Biochemist: The target is a PadR N-terminal domain-containing transcription regulator from Pseudomonadota, and the binder is a 64-residue minibinder.

Target sequence: MSRAARKGGMHLAAFSLLLLAERGRHGLALHEGVNALLHESLQIDAGNLYRVLRDMEERGVVTSEWDTQGAGPARRVYAITPAGRKELAAWREDILARRQAFEVFLARYEDLEEPSS

Starting binder sequence: PDYSGLSKKEKSELKNKLFYEYVKKLRESATKAHKELSPKQFKEFLKAQDKADNRFIDELEKID

The predicted pose of the binder on its target:
Amino acid sequence: MSRAARKGGMHLAAFSLLLLAERGRHGLALHEGVNALLHESLQIDAGNLYRVLRDMEERGVVTSEWDTQGAGPARRVYAITPAGRKELAAWREDILARRQAFEVFLARYEDLEEPSS
Amino acid sequence: PDYSGLSKKEKSELKNKLFYEYVKKLRESATKAHKELSPKQFKEFLKAQDKADNRFIDELEKID
């Protein structure tokens, strides 16, 4: 369970929690929102998102409730919890470390391929 | 159904299609239930829906 979240859904959980920390969102909006933040080659399918959301809810990182208050259709809305905000802060630290590693990778790559023109 | 003949891209597209269709039908059913059921009956509908959601997620995972 936790290994699957680390291996297959790392950026899904981080970006999902980021968007939920801004406000509660129903699942379709969350799927669209995460994909809007990601490059075309990194798009995620809805099934993977729902698996990550189920795992996070089981761990108390998010909750969900049915919203019936508006004029639109009844929809399940996800919300971040205090435990989720702690996990989001941990994701921030992990992303900072990864960003540094990616910068090193790209710098070393530039040394391999001299620009031509 | 047998998914073994689908590429990774085809499986991803199928999961998106099934998920969006499921959510659309769920919203229609929940909207109707909210209008037609008593508050107590609506809470029972939502509890049953939680179990159905888990089964649906499990079915999507079989496509992988």

How does this design sit on the target?

Structural biologist: It uses two helices. Helix 1 runs from the target's D45 and A46, past L28, to W66 and the loop around A74. Helix 2 also touches the target's W66 and Y50, and its acidic residues face the target's R51, R54 and R76. These structures are computed, and each effect on binding reflects a calculation rather than an experiment. Every candidate is compared with the template, the best design so far.

Biochemist: What does the replacement Y20N do?

Structural biologist: It is expected to reduce affinity. On helix 1, Y20 rests against the target's L28 and H31 and hydrogen-bonds to H31. The asparagine variant has no reliable pose, so it is only an inference that the small polar side chain misses the ring's packing.

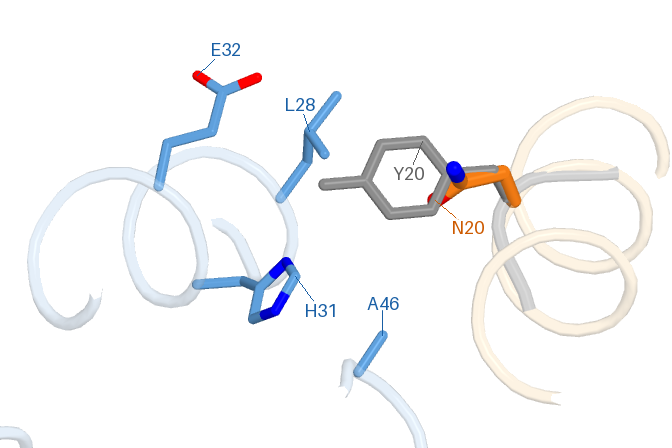
Y20N beside target L28, H31 and A46, with the old side chain gray, the new one orange and target residues blue. Dashes in these pictures mark polar contacts in a single prediction; the text counts only contacts that most of the models share.

Biochemist: And L46Q, on helix 2?

Structural biologist: The predicted effect is neutral, so the template stays. Leucine lies against the target's W66. The glutamine variant cannot be placed with confidence, which leaves open whether a polar side chain keeps that contact.

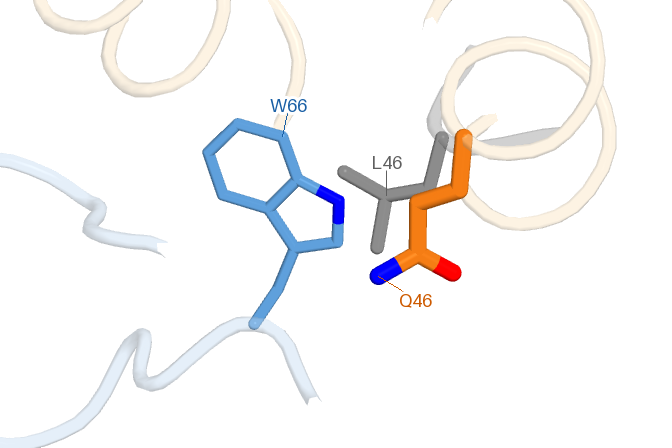
L46Q beside target W66.

Biochemist: How does R27S fare?

Structural biologist: It performs about the same in silico. On helix 1, R27 hydrogen-bonds to the target's H26 and lies along H26, L28, P73 and R75. Serine instead bonds to the backbone of target A74, while binder Y20 loses its packing against target H31. Arginine's contacts seem to bring little net benefit.

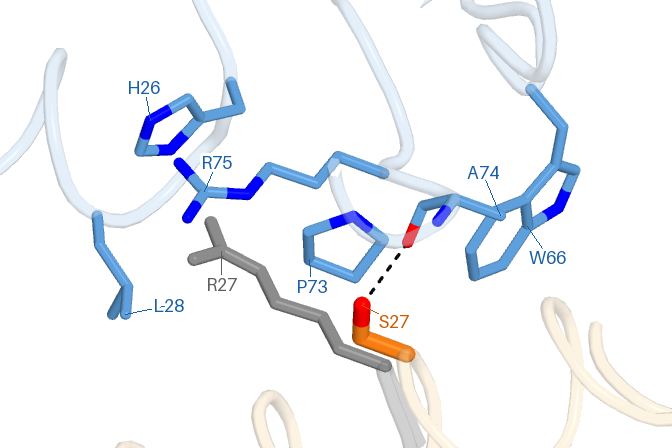
R27S among target H26, L28, P73, A74 and R75.

Biochemist: What about D58W?

Structural biologist: Expected affinity hardly changes. D58, on helix 2, forms a salt bridge with the target's R54, whereas tryptophan finds no lasting partner. Elsewhere, binder H34 gains a hydrogen bond to target T68. The bridge may be dispensable, or its loss offset.

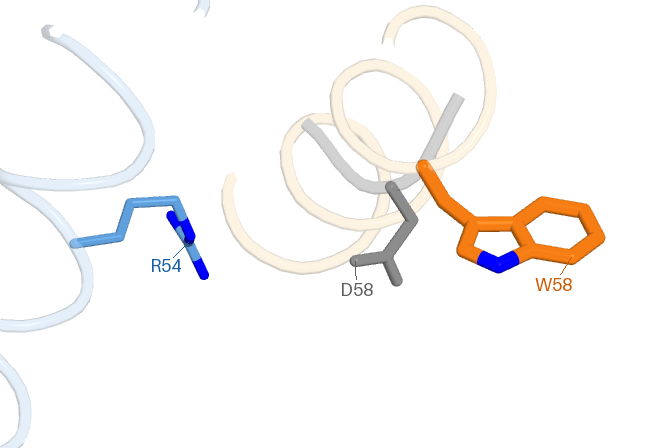
D58W beside target R54.

Biochemist: What happens with R27E?

Structural biologist: It is expected to enhance affinity, and it becomes the template. Glutamate gives up arginine's contacts with the target's H26, L28 and P73, but stays against R75 and forms a salt bridge with it. Binder Y20 again loses packing against target H31. Exchanging a like charge for an opposite one beside R75 plausibly explains a gain that neutral serine does not give.

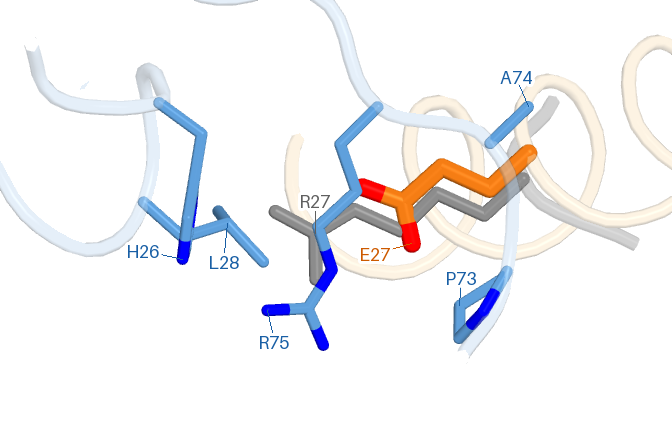
R27E among target H26, L28, P73 and R75.

Biochemist: How do S12T, L26Y and E61D do together?

Structural biologist: That candidate underperforms in silico. On helix 1, T12 makes fuller contact with target D45 than serine does, and Y26 meets target W66 as leucine does. On helix 2, the shorter D61 keeps the salt bridge to target R51 but loses the packing. Binder D53 and N54 gain hydrogen bonds, while I57 and D58 lose contact with target R54. No single replacement can be blamed.

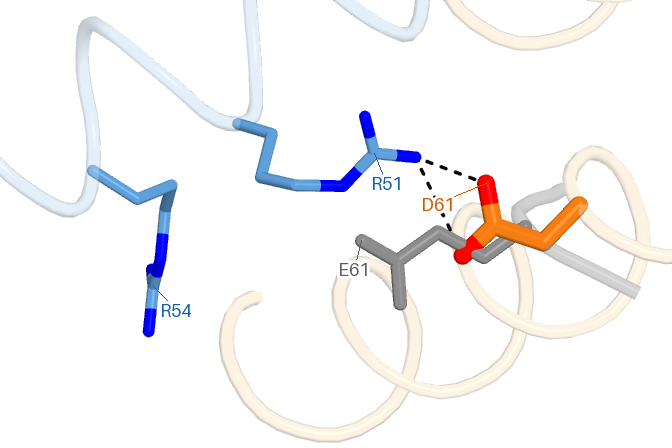
E61D beside target R51 and R54.

Biochemist: And N54Q?

Structural biologist: It is computed to be neutral. On helix 2, N54 has a backbone hydrogen bond with the target's R54, and the longer glutamine also bonds to that arginine. Binder D58 loses its bridge there, and binder K24 comes near the like-charged target R75. The template keeps asparagine.

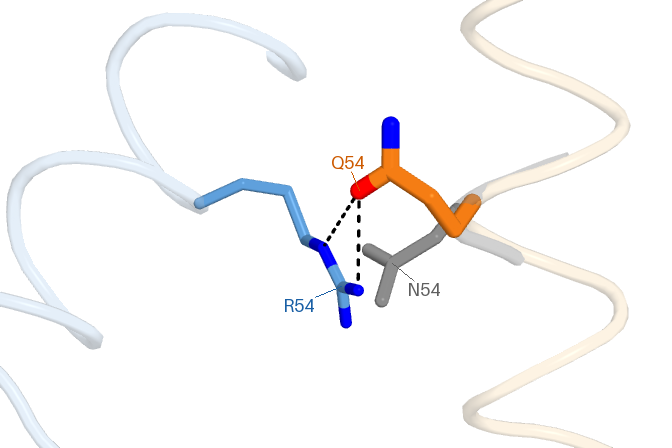
N54Q beside target R54.

Biochemist: What does E27F do?

Structural biologist: The predicted effect is negative. Phenylalanine cannot reproduce glutamate's salt bridge to target R75, and a bulky ring may fit poorly there. That remains an inference, because the modelled pose is uncertain.

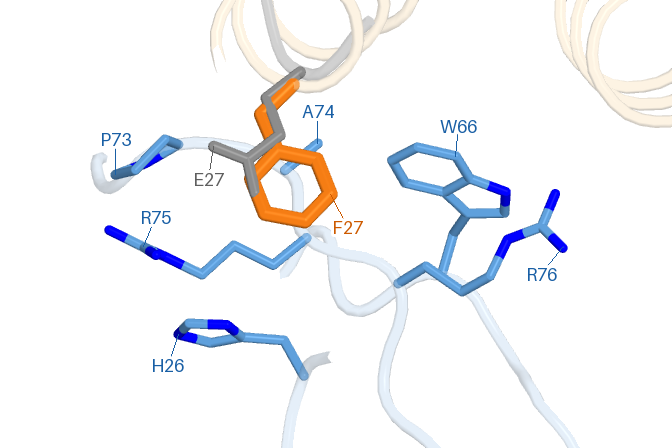
E27F among target H26, P73, A74 and R75.

Biochemist: How about L46F?

Structural biologist: It is computed to be unfavorable. Phenylalanine keeps leucine's contact with target W66 and adds E65. Binder F42 also reaches W66 and binder D53 engages target Y50, although the bridge from D58 to target R54 goes. The contacts do not readily explain the result: touching more of the target need not mean a better fit.

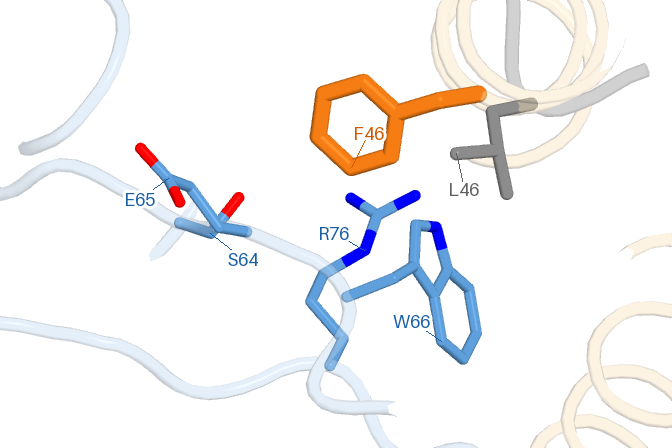
L46F beside target E65, W66 and R76.

Biochemist: What about S12K, E27Q and N54D combined?

Structural biologist: Predicted affinity stays about level, and none is carried forward. K12 trades a faint contact with target D45 for a hydrogen bond to the backbone of Q43. Q27 stays against target R75 without the salt bridge. D54 bonds to target Y50 and bridges to R54, while binder D58 switches from that arginine to R51. Gains and losses may cancel.

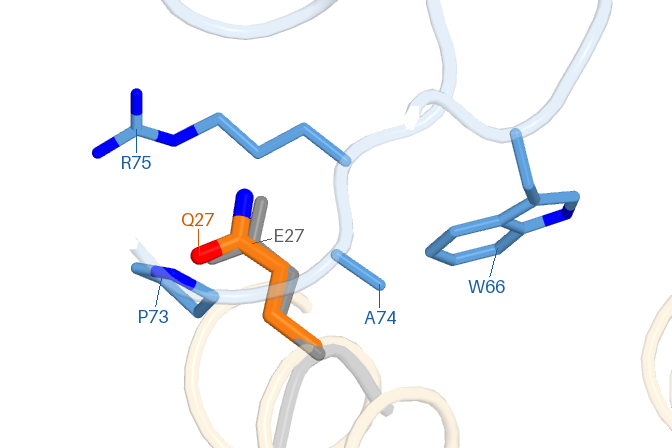
E27Q beside target P73, A74 and R75.

Biochemist: And Y20T with L26Y and E27W?

Structural biologist: This combination is expected to reduce affinity. In the template, Y20 contacts the target's L28 and H31, L26 meets target W66, and E27 pairs with target R75. The candidate has no trustworthy pose. Its outcome echoes Y20N and E27F, but the three effects cannot be separated.

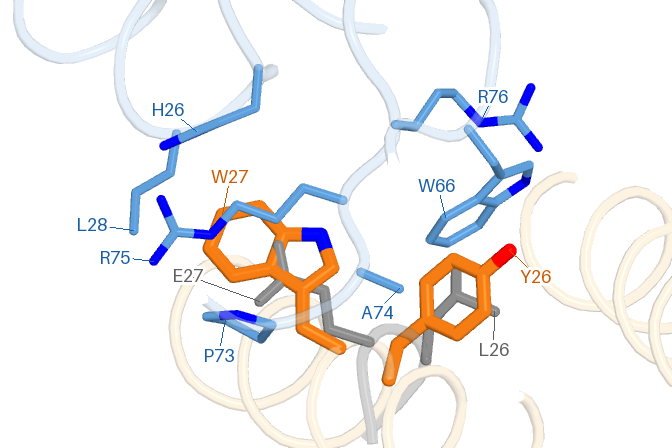
E27W and L26Y among target L28, W66, A74 and R75.

Biochemist: What does F19V do?

Structural biologist: It outperforms the template by a wide margin in silico and takes its place. On helix 1, F19 touches the target's L28, A46 and Y50, and valine keeps only A46 and Y50. Perhaps the ring crowds this spot and a compact hydrophobic side chain lets the helix settle, though the contacts alone do not explain so large a gain.

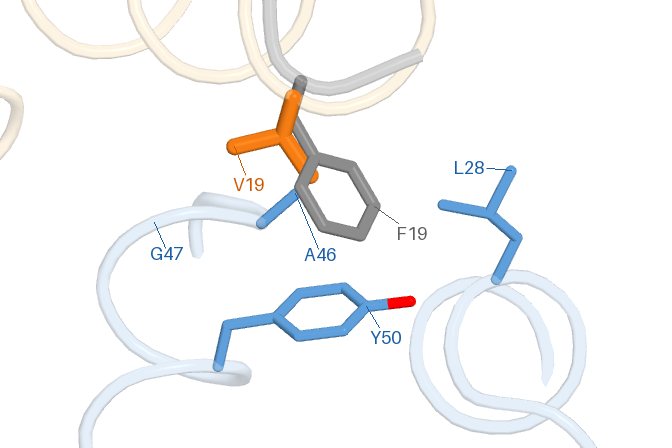
F19V among target L28, A46, G47 and Y50.

Biochemist: And I57A?

Structural biologist: The predicted effect is negative. From helix 2, isoleucine spans the target's Y50, R51 and R54, while alanine reaches only R54. Binder F56 picks up target Y50, but binder V23 loses it, and the bridge from binder D50 to target R76 disappears. Alanine is probably too small to cover the tyrosine ring and the arginines' hydrocarbon stems.

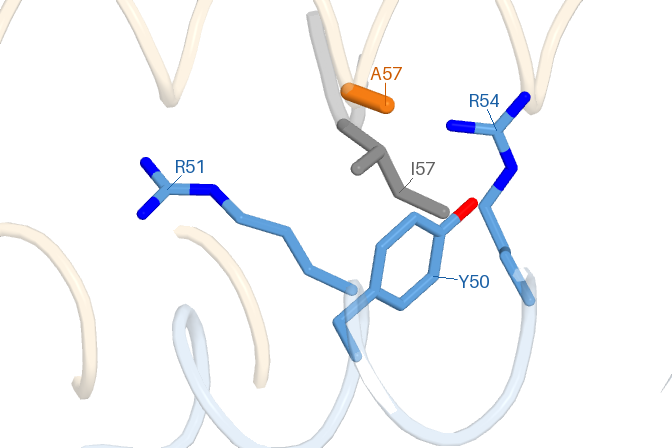
I57A beside target Y50, R51 and R54.

Biochemist: How does E61K fare?

Structural biologist: It is computed to be unfavorable. In this template, E61 forms salt bridges with the target's R51 and R54. Lysine only grazes R51, as one might expect of a positive side chain facing two arginines.

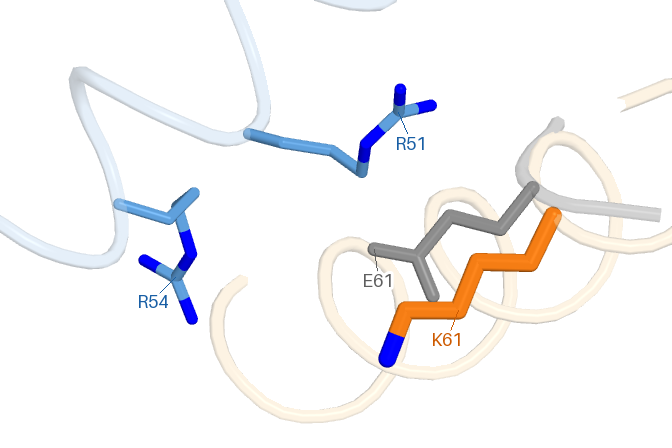
E61K beside target R51 and R54.

Biochemist: What about Y20F, L26S and A30V together?

Structural biologist: The predicted effect is positive, and all three helix 1 replacements enter the template. F20 keeps target L28 but loses tyrosine's contacts with H31 and A46. S26 largely withdraws from target W66, while V30 retains alanine's contact with W66 and adds A74. Binder Q49 also reaches W66, and binder D64 gains a bridge to target R51. Against that, E27 loses its bridge to target R75, and binder K15 nears the like-charged R51. Repacking around W66 may help, but the credit belongs to the set.

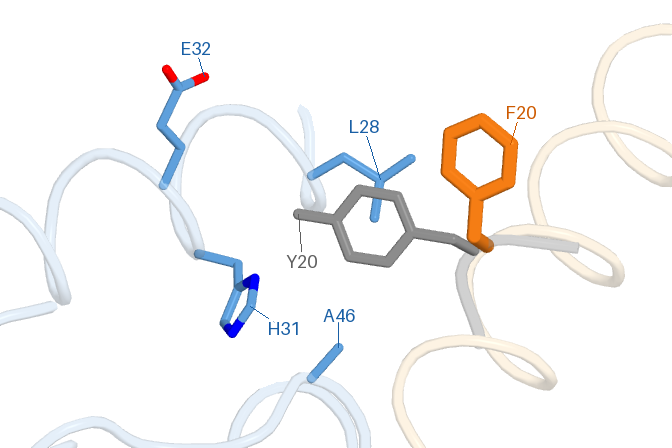
Y20F beside target L28, H31 and A46.

Biochemist: What happens with I57V?

Structural biologist: Little change in affinity is expected, and isoleucine stays. Valine loses target Y50 but still lies against R51 and R54. Given the alanine result, a branched side chain that covers both arginines may be enough.

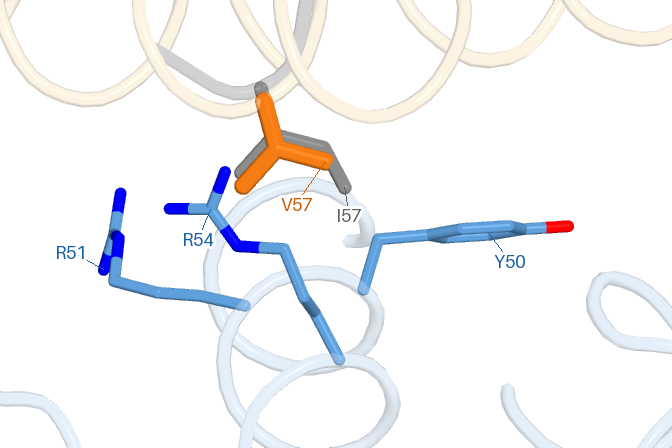
I57V beside target Y50, R51 and R54.

Biochemist: And D64N?

Structural biologist: It roughly matches the template in silico and is not kept. At the binder's C-terminus, D64 forms salt bridges with the target's K7 and R51, while asparagine holds no steady contact. Binder E61 also loses its bridge to target R54, but K15 no longer sits near target R51. That relief may compensate, or bridges at a chain end may be worth little.

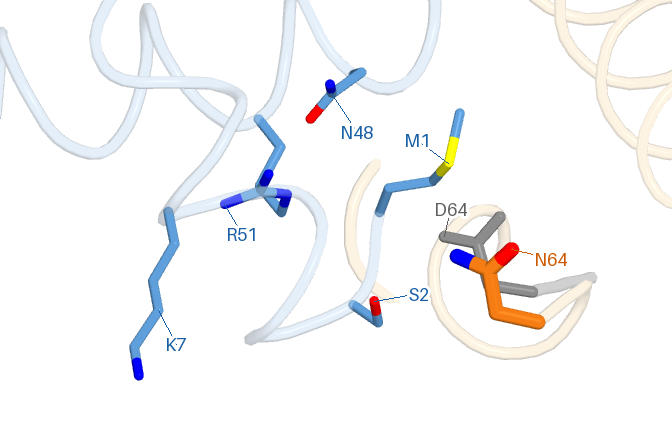
D64N near target K7, N48 and R51.

Biochemist: Which design comes out best overall?

Structural biologist: The one carrying F19V, Y20F, L26S, R27E and A30V. It far outperforms the starting design in silico, and its interface is predicted with confidence.

Its sequence: PDYSGLSKKEKSELKNKLVFEYVKKSEESVTKAHKELSPKQFKEFLKAQDKADNRFIDELEKID

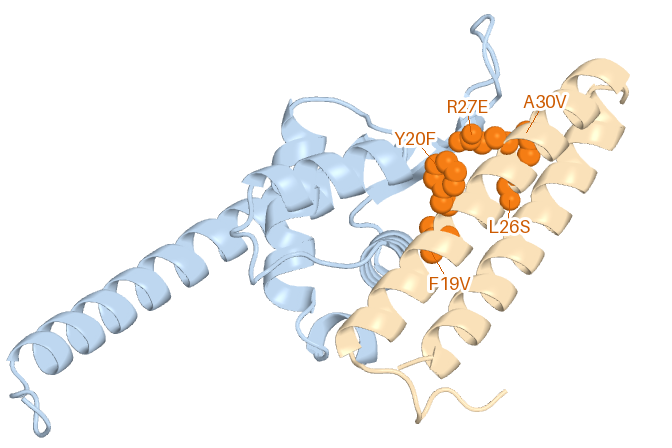
The whole final complex, with the target pale blue, the binder pale orange and side chains that differ from the start as orange spheres.

Biochemist: So what does this target want from a binder?

Structural biologist: The predictions favor well-sized hydrophobic side chains bordered by acidic ones. On helix 1, that means a compact valine at 19 against the target's A46 and Y50, and an aromatic ring at 20 against its L28, apparently with no need for a hydroxyl. Around target W66, they favor leucine over phenylalanine at 46, with S26 and V30 supported only as a set with F20. Position 57 suits isoleucine or valine over the target's R51 and R54.

Facing the target's arginines, they favor glutamate at 27, near R75, and at 61, near R51 and R54, while the acids at 58 and 64 each seem dispensable. Binder K15 and N16 against target D45, and binder D50 and D53 against target R76, also form part of the modelled interface, though no candidate tests them. The predictions argue against positive charge at 27 or 61, bulky rings at 19, 27 or 46, a small polar residue at 20, and alanine at 57.